The nanobody studied here covers a helical face of ClpS, the ATP-dependent Clp protease adapter protein, where aromatic side chains lie among charged and polar ones. Every structure and effect described is a computed prediction, with no experiment to confirm it.

Target sequence: MHAPSEIRLTFNQDRPQSNEDDGSGLAVQEAKPILQAPPMYKVVLFNDDYTPMDFVVEVLETFFSLNRELATKIMLTVHTEGRAVCGLFTRDIAETKAMQVNQYARESQHPLLCEIEKDG

Starting nanobody: QVQLVESGGGLVQAGGSLRLSCAASGISVSNSFMAWYRQDPGKQRALVARISPRGRTYYDDSVKGRFTISRDNAKNTVHLQMNSLKPEDTAVYYCNAFDVDSAQMYWGQGTQVTVSS

Modelled complex:
């Protein structure tokens, strides 16, 4: 059996045990996915002086599945603080949400801007 | 392959009513922002009414209280009930859809509404 160091390869542990880690030059797949969550991304709306408030509420309700009360609260935060987080998603979902919102805003002739930011 | 087909336009006397219909194929009206726009000769299209996937409606101030947008998900159609029509409502009316998932916008060919004094 392989020596601990390679295992540390191995498992080792701490390190995230890499088992686990084994090693340079090798890629080892572990079967414990619950131990490592994927990176998450915030989807953020930014204030501007031209996009109507009711448009922002409809965007939040539709693309982020928020109820009216929470969507209105987040819209007000965008207005008062200049930006607000609309939701937290894996990277692919966050990118899709931002693209959908920006496309709808452009087609509706509004300058509303939506971007993603890594969480953490 | 997406089609929006308007019907229900025509000539009507001031004070009268018309109901426009938009039959959609290739997209689901329940998962789209659906809208009616109108265009006077020589002008840009202007939003008249919109209904969101959640059913929330918006109306331009010039038609508020007279026009009603509605959606029939089972028939995949959208309607604009136009009451108390005025000569200034004369325009070509276009059905419009923005499909939430594909992020694509689509237009119908338009239907003429003419309101005579």
């Amino acid at each position: 059996m392989h020596a601990p160091s390679e295992i540390r390869l191995t498992f080792n542990q701490d390190r995230p045990q890499s088992n686990e880690d084994d090693g340079s030059g090798l890629a080892v797949q572990e079967a414990k996915p619950i131990l490592q969550a994927p990176p998450m991304y915030k989807v953020v709306l930014f204030n501007d002086d031209y996009t109507p408030m009711d448009f922002v509420v409809e965007v939040l309700e539709t693309f982020f599945s928020l109820n009216r009360e929470l969507a209105t609260k987040i819209m007000l935060t965008v207005h008062t603080e200049g930006r607000a987080v609309c939701g937290l998603f894996t990277r692919d979902i966050a990118e899709t949400k931002a693209m959908q919102v920006n496309q709808y805003a452009r087609e509706s002739q509004h300058p509303l801007l939506c971007e993603i930011e890594k969480d953490g | 392959q997406v089609q929006l087909v308007e019907s229900g336009g025509g000539l009507v006397q001031a004070g009268g009513s018309l109901r426009l219909s938009c039959a959609a194929s290739g997209i689901s009206v329940s998962n789209s922002f659906m809208a009616w726009y109108r265009q006077d000769p020589g002008k840009q299209r202007a939003l008249v009414a919109r209904i969101s996937p959640r059913g929330r409606t918006y109306y331009d101030d010039s038609v508020k209280g007279r026009f009603t947008i509605s959606r029939d998900n089972a028939k995949n159609t959208v309607h604009l009930q136009m009451n108390s029509l005025k000569p200034e409502d004369t325009a070509v009316y276009y059905c419009n859809a923005f499909d939430v998932d594909s992020a694509q916008m689509y237009w119908g060919q338009g239907t003429q509404v003419t309101v005579s004094s």

Numbering runs sequentially along each chain and follows no antibody scheme. At the start, the binder's F33 in CDR1 and F98 and V100 in CDR3 rest on a target patch formed by T62, F63 and Y104. CDR2 brings arginines to the target's E58 and E61, while the rest of the CDR3 contacts run along the target helix from M99 to E107. Each mutant is made from, and compared with, the best design so far, called the working design. All mutations are in the binder.

R54K, in CDR2, is predicted to be advantageous. The arginine hydrogen-bonds to the backbone of target E61 and L66, whereas lysine only lies against E61. The backbone hydrogen bond from binder D101 to target Q100 also disappears. These losses do not explain the gain, but K54 enters the working design.

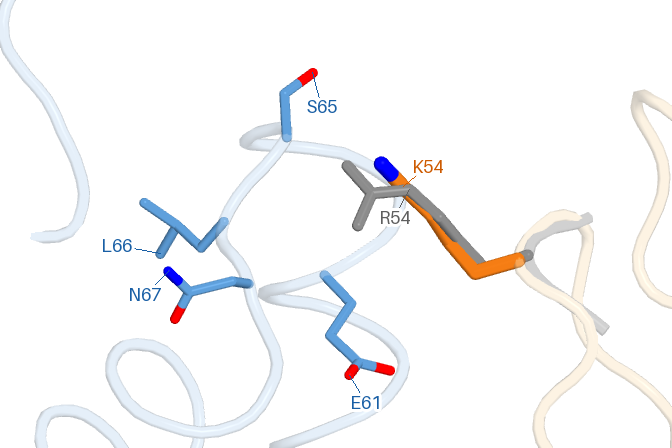
R54K near target E61, S65, L66 and N67, with the old side chain gray, the new one orange and target residues blue. Here and below, any dashes link polar atoms that lie close in one sampled model; the discussion ignores those that don't recur across predictions.

R50K, also in CDR2, is expected to enhance affinity. Lysine keeps the salt bridge to target E58 and adds a hydrogen bond to target Y104, so its compact charged tip may fit between them better than arginine's broad one. Binder F98 now reaches target E107, and the D101 backbone bond returns. K50 is carried forward.

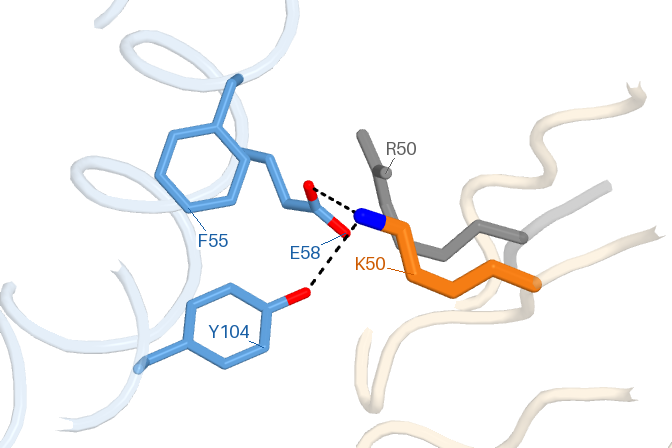
R50K with target F55, E58 and Y104.

F33L, in CDR1, ranks lower, so the phenylalanine stays. Leucine touches the same target residues, E58, T62, F63 and Y104, although binder F98 loses its contact with target E107. A smaller, branched side chain probably fills this space less well than a flat ring.

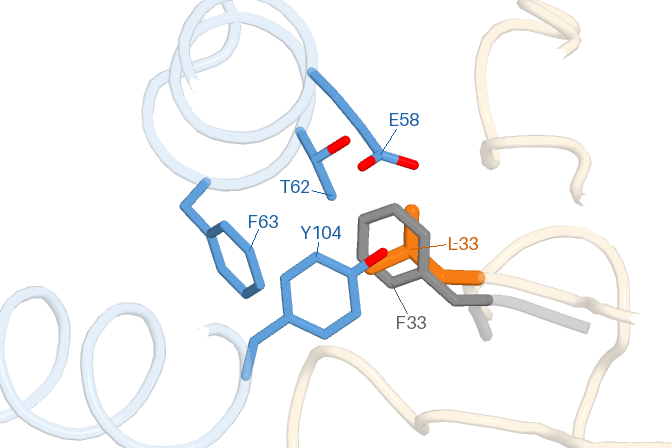
F33L among target E58, T62, F63 and Y104.

F98K, in CDR3, is predicted to be highly damaging. The ring lies against target Q103, Y104 and E107, while lysine merely grazes Q103, and binder A103 loses its packing on target M99 and Q103. A new salt bridge from binder R56 to target D54 does not make up the difference. The ring may both cover the helix and help seat the loop around it.

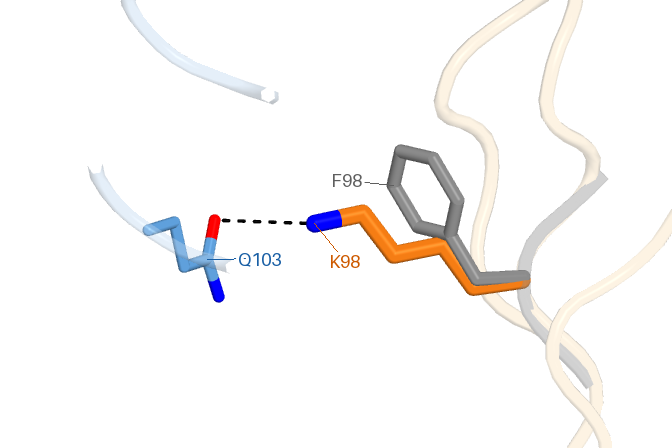
F98K beside target Q103, with the old binder laid onto the new pose.

With F33T, the nanobody is expected to be a much weaker binder. The model cannot place this mutant with confidence, so there are no new contacts to read. Threonine is plausibly too short and polar to replace a ring spanning target E58, T62, F63 and Y104.

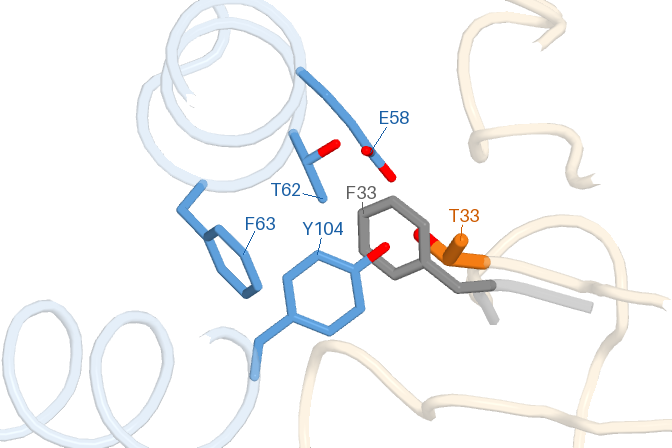
F33T with target E58, T62, F63 and Y104.

The double mutant F33R and K54A ranks far worse. Of the ring's target partners, arginine retains only Y104, and alanine gives up the lysine's contact with target E61. Binder K50 also loses its hydrogen bond to target Y104, and F98 its contact with target E107. A charge on the largely nonpolar patch is a likely problem, though the two mutations cannot be judged separately.

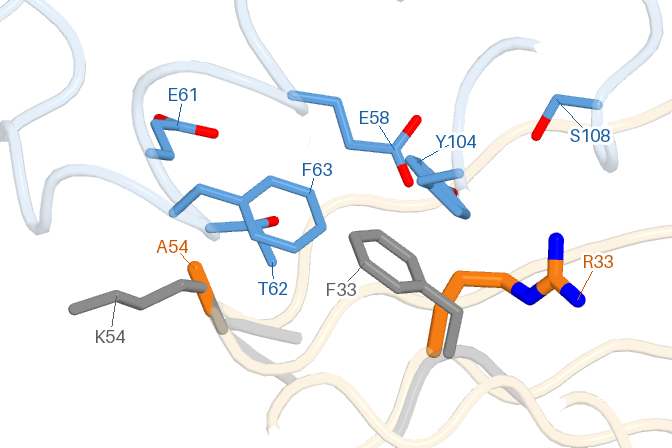
F33R and K54A with target E58, E61, T62, F63, Y104 and S108.

Combining V100S and D101A in CDR3 is expected to reduce affinity sharply. Both positions keep their backbone hydrogen bonds to target Q100, which need no particular side chain. Valine, however, touches target T62 and F63, and serine only F63. Thinner nonpolar packing may be responsible, but removing the aspartate could matter too.

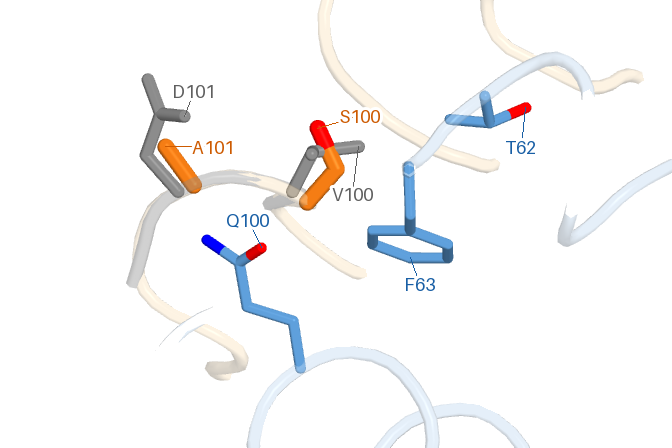
V100S and D101A with target T62, F63 and Q100.

Q104E with M105S, further along CDR3, ranks higher. Binder position 104 has no stable target contact as either glutamine or glutamate. At 105, methionine's packing against target E107 gives way to a hydrogen bond from serine, and a hydroxyl seems a more natural partner for a carboxylate. Neither mutation is tried alone, so the credit belongs to the pair, and both join the working design.

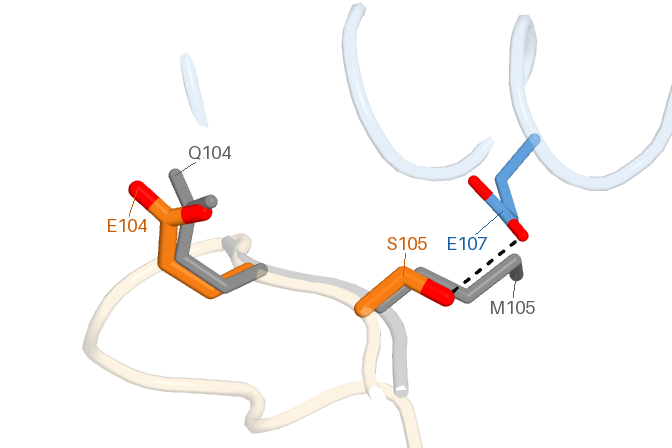
M105S and Q104E with target E107.

F98M is predicted to be very damaging. Methionine still meets target Y104 and E107 but lets go of Q103, and binder A103 slips off target M99. Being hydrophobic is apparently not enough here, perhaps because a flexible chain lacks the ring's broad, rigid face.

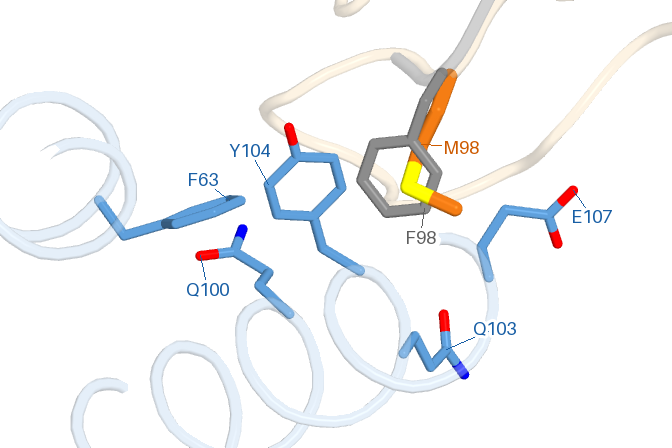
F98M with target F63, Q100, Q103, Y104 and E107.

F98Y also ranks far lower. Tyrosine keeps target Q103 and Y104, trades E107 for F63, and hydrogen-bonds to the backbone of target Q100, while binder A103 loses target Q103. These contacts hardly account for so large a drop. One possibility is that making room for the hydroxyl nudges the ring and loop out of their preferred fit.

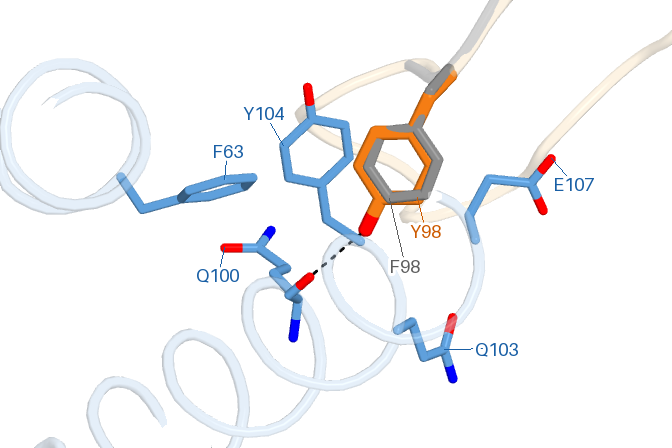
F98Y with target F63, Q100, Q103, Y104 and E107.

K50N is expected to make a far weaker binder. Asparagine forms neither the salt bridge to target E58 nor the hydrogen bond to target Y104, which it just brushes, and added packing of binder S105 on target E107 does not compensate. Since arginine and lysine both pair with E58, this position seems to need reach and a positive charge.

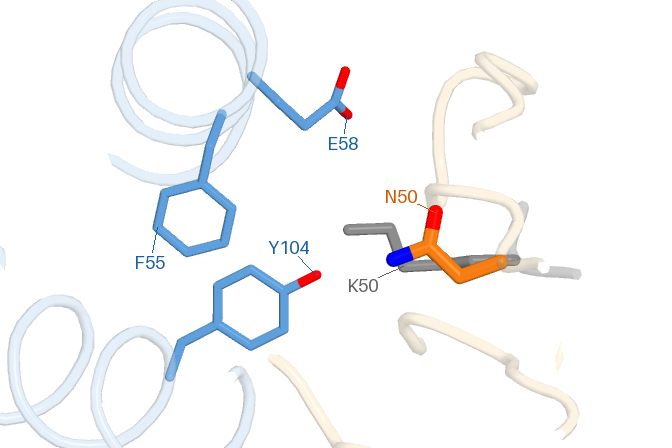
K50N with target F55, E58 and Y104.

F33E ranks much worse. The nanobody adopts a different pose, in which the glutamate lies against target M53 and hydrogen-bonds to its backbone, away from the ring's former partners. A carboxylate is presumably unwelcome on a nonpolar patch bordered by the target's acidic E58.

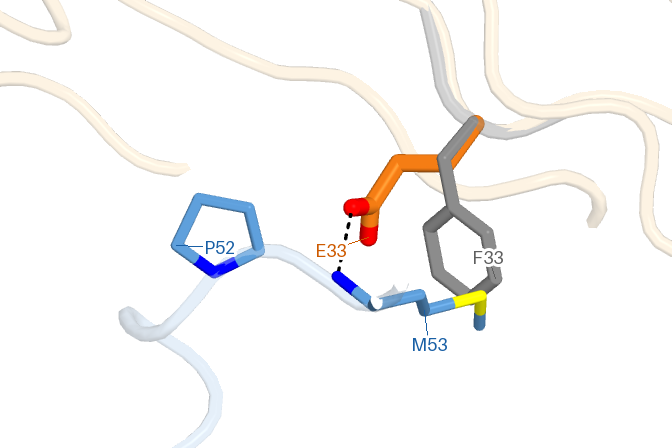
F33E near target P52 and M53, with the old binder laid onto the new pose.

Together, F33Y and S52Y are predicted to reduce affinity greatly. Tyrosine 33 keeps all the phenylalanine's partners and adds a hydrogen bond to target T62. In CDR2, tyrosine 52 presses against target E58, which serine scarcely reaches. The richer contacts leave the outcome unexplained; crowding near E58 or a poorly accommodated hydroxyl is possible, and either mutation could be the cause.

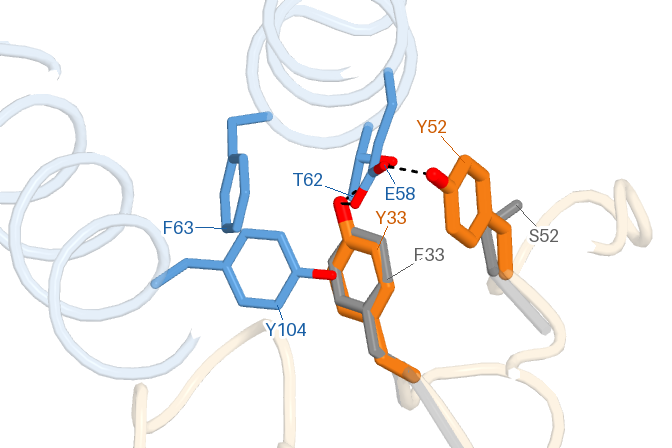
F33Y and S52Y with target E58, T62, F63 and Y104.

F33L, now made in the working design that carries E104 and S105, ranks far lower. This time the pose shifts, and leucine sits on target Y104 and E107, leaving E58, T62 and F63. Binder K50 loses its bonds to target E58 and Y104, and binder P53 leaves target T62. In exchange, binder S52 hydrogen-bonds to target E58 and V100 touches target Y104. Leucine falls short in both backgrounds, and the shift suggests that the ring helps hold the neighboring contacts in register.

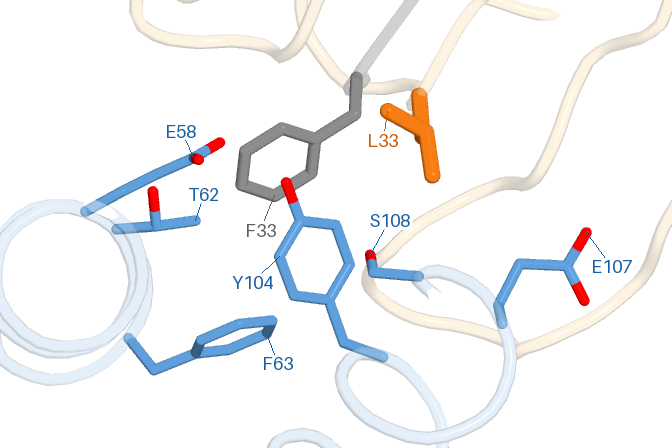
F33L with target E58, T62, F63, Y104, E107 and S108.

K54R with R56Y, both in CDR2, is expected to reduce affinity. Where lysine 54 now only skims target E61, arginine packs against it and restores the hydrogen bonds to the backbone of target E61 and L66. Tyrosine 56 rests on target R68, removing a close approach of positive charges but sacrificing the salt bridge to target E61. That bridge may be worth more than the repulsion costs, although the pair also undoes the favorable R54K.

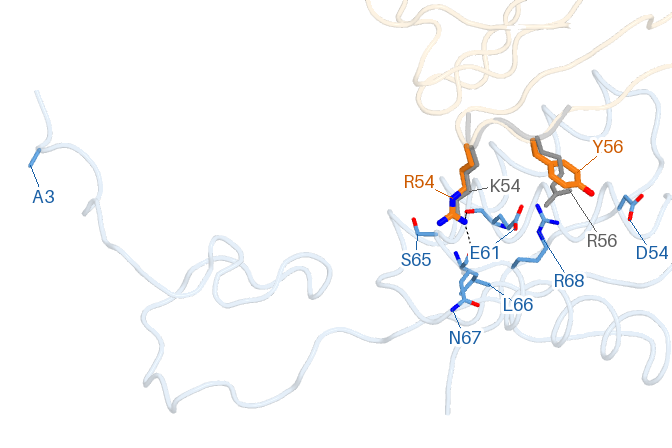
K54R and R56Y with target A3, D54, E61, S65, L66, N67 and R68.

F98W with V100W is predicted to be severely damaging. No reliable pose emerges to compare with the packing of F98 on target Q103, Y104 and E107, or of V100 on target T62 and F63. Two tryptophans may simply be too bulky for this stretch of CDR3, but their separate effects are unknown.

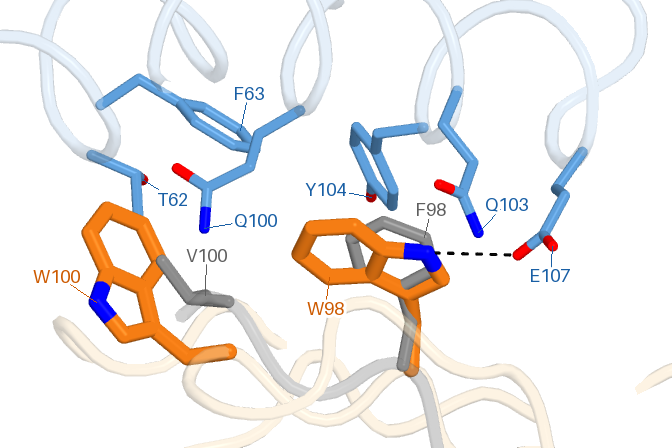
F98W and V100W with target T62, F63, Q100, Q103, Y104 and E107.

The best design overall carries R50K, R54K, Q104E and M105S. It ranks far above the starting nanobody, and its interface is predicted with confidence.

Final nanobody: QVQLVESGGGLVQAGGSLRLSCAASGISVSNSFMAWYRQDPGKQRALVAKISPKGRTYYDDSVKGRFTISRDNAKNTVHLQMNSLKPEDTAVYYCNAFDVDSAESYWGQGTQVTVSS

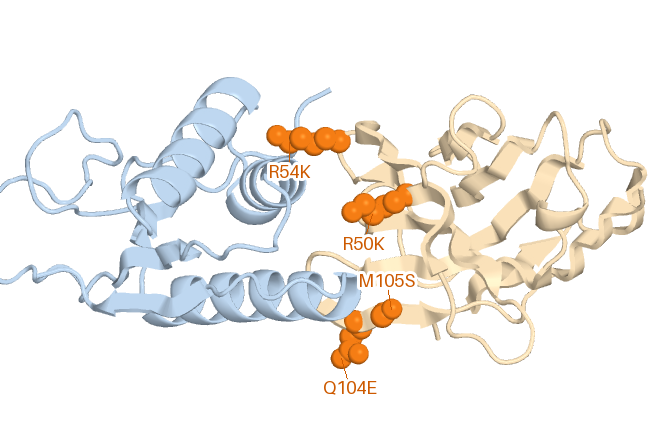
The whole final complex, with the target pale blue, the binder pale orange and the side chains that differ from the start shown as orange spheres.

Against this face of ClpS, the predictions favor a closely fitted nonpolar core with polar partners around its edge. The core needs phenylalanine at binder position 33, over target E58, T62, F63 and Y104, and at 98, against target Q103, Y104 and E107. Modest nonpolar side chains complete it in the best design: binder P53 on target T62, V100 on target T62 and F63, and A103 along target M99, Q100 and Q103. The backbone at binder positions 100 and 101 hydrogen-bonds to target Q100.

At the edge, the predictions prefer lysine at binder position 50, linking target E58 and Y104, and lysine over arginine at 54. With less certainty, because they are only changed in pairs, they support arginine at 56 for target E61 and serine at 105 for target E107, alongside glutamate at 104. They argue against a short, neutral side chain at 50, against shrinking binder V100 and D101 together, and against smaller, charged or bulkier replacements for either phenylalanine. Even a tyrosine that adds a hydrogen bond appears only in mutants that rank far lower.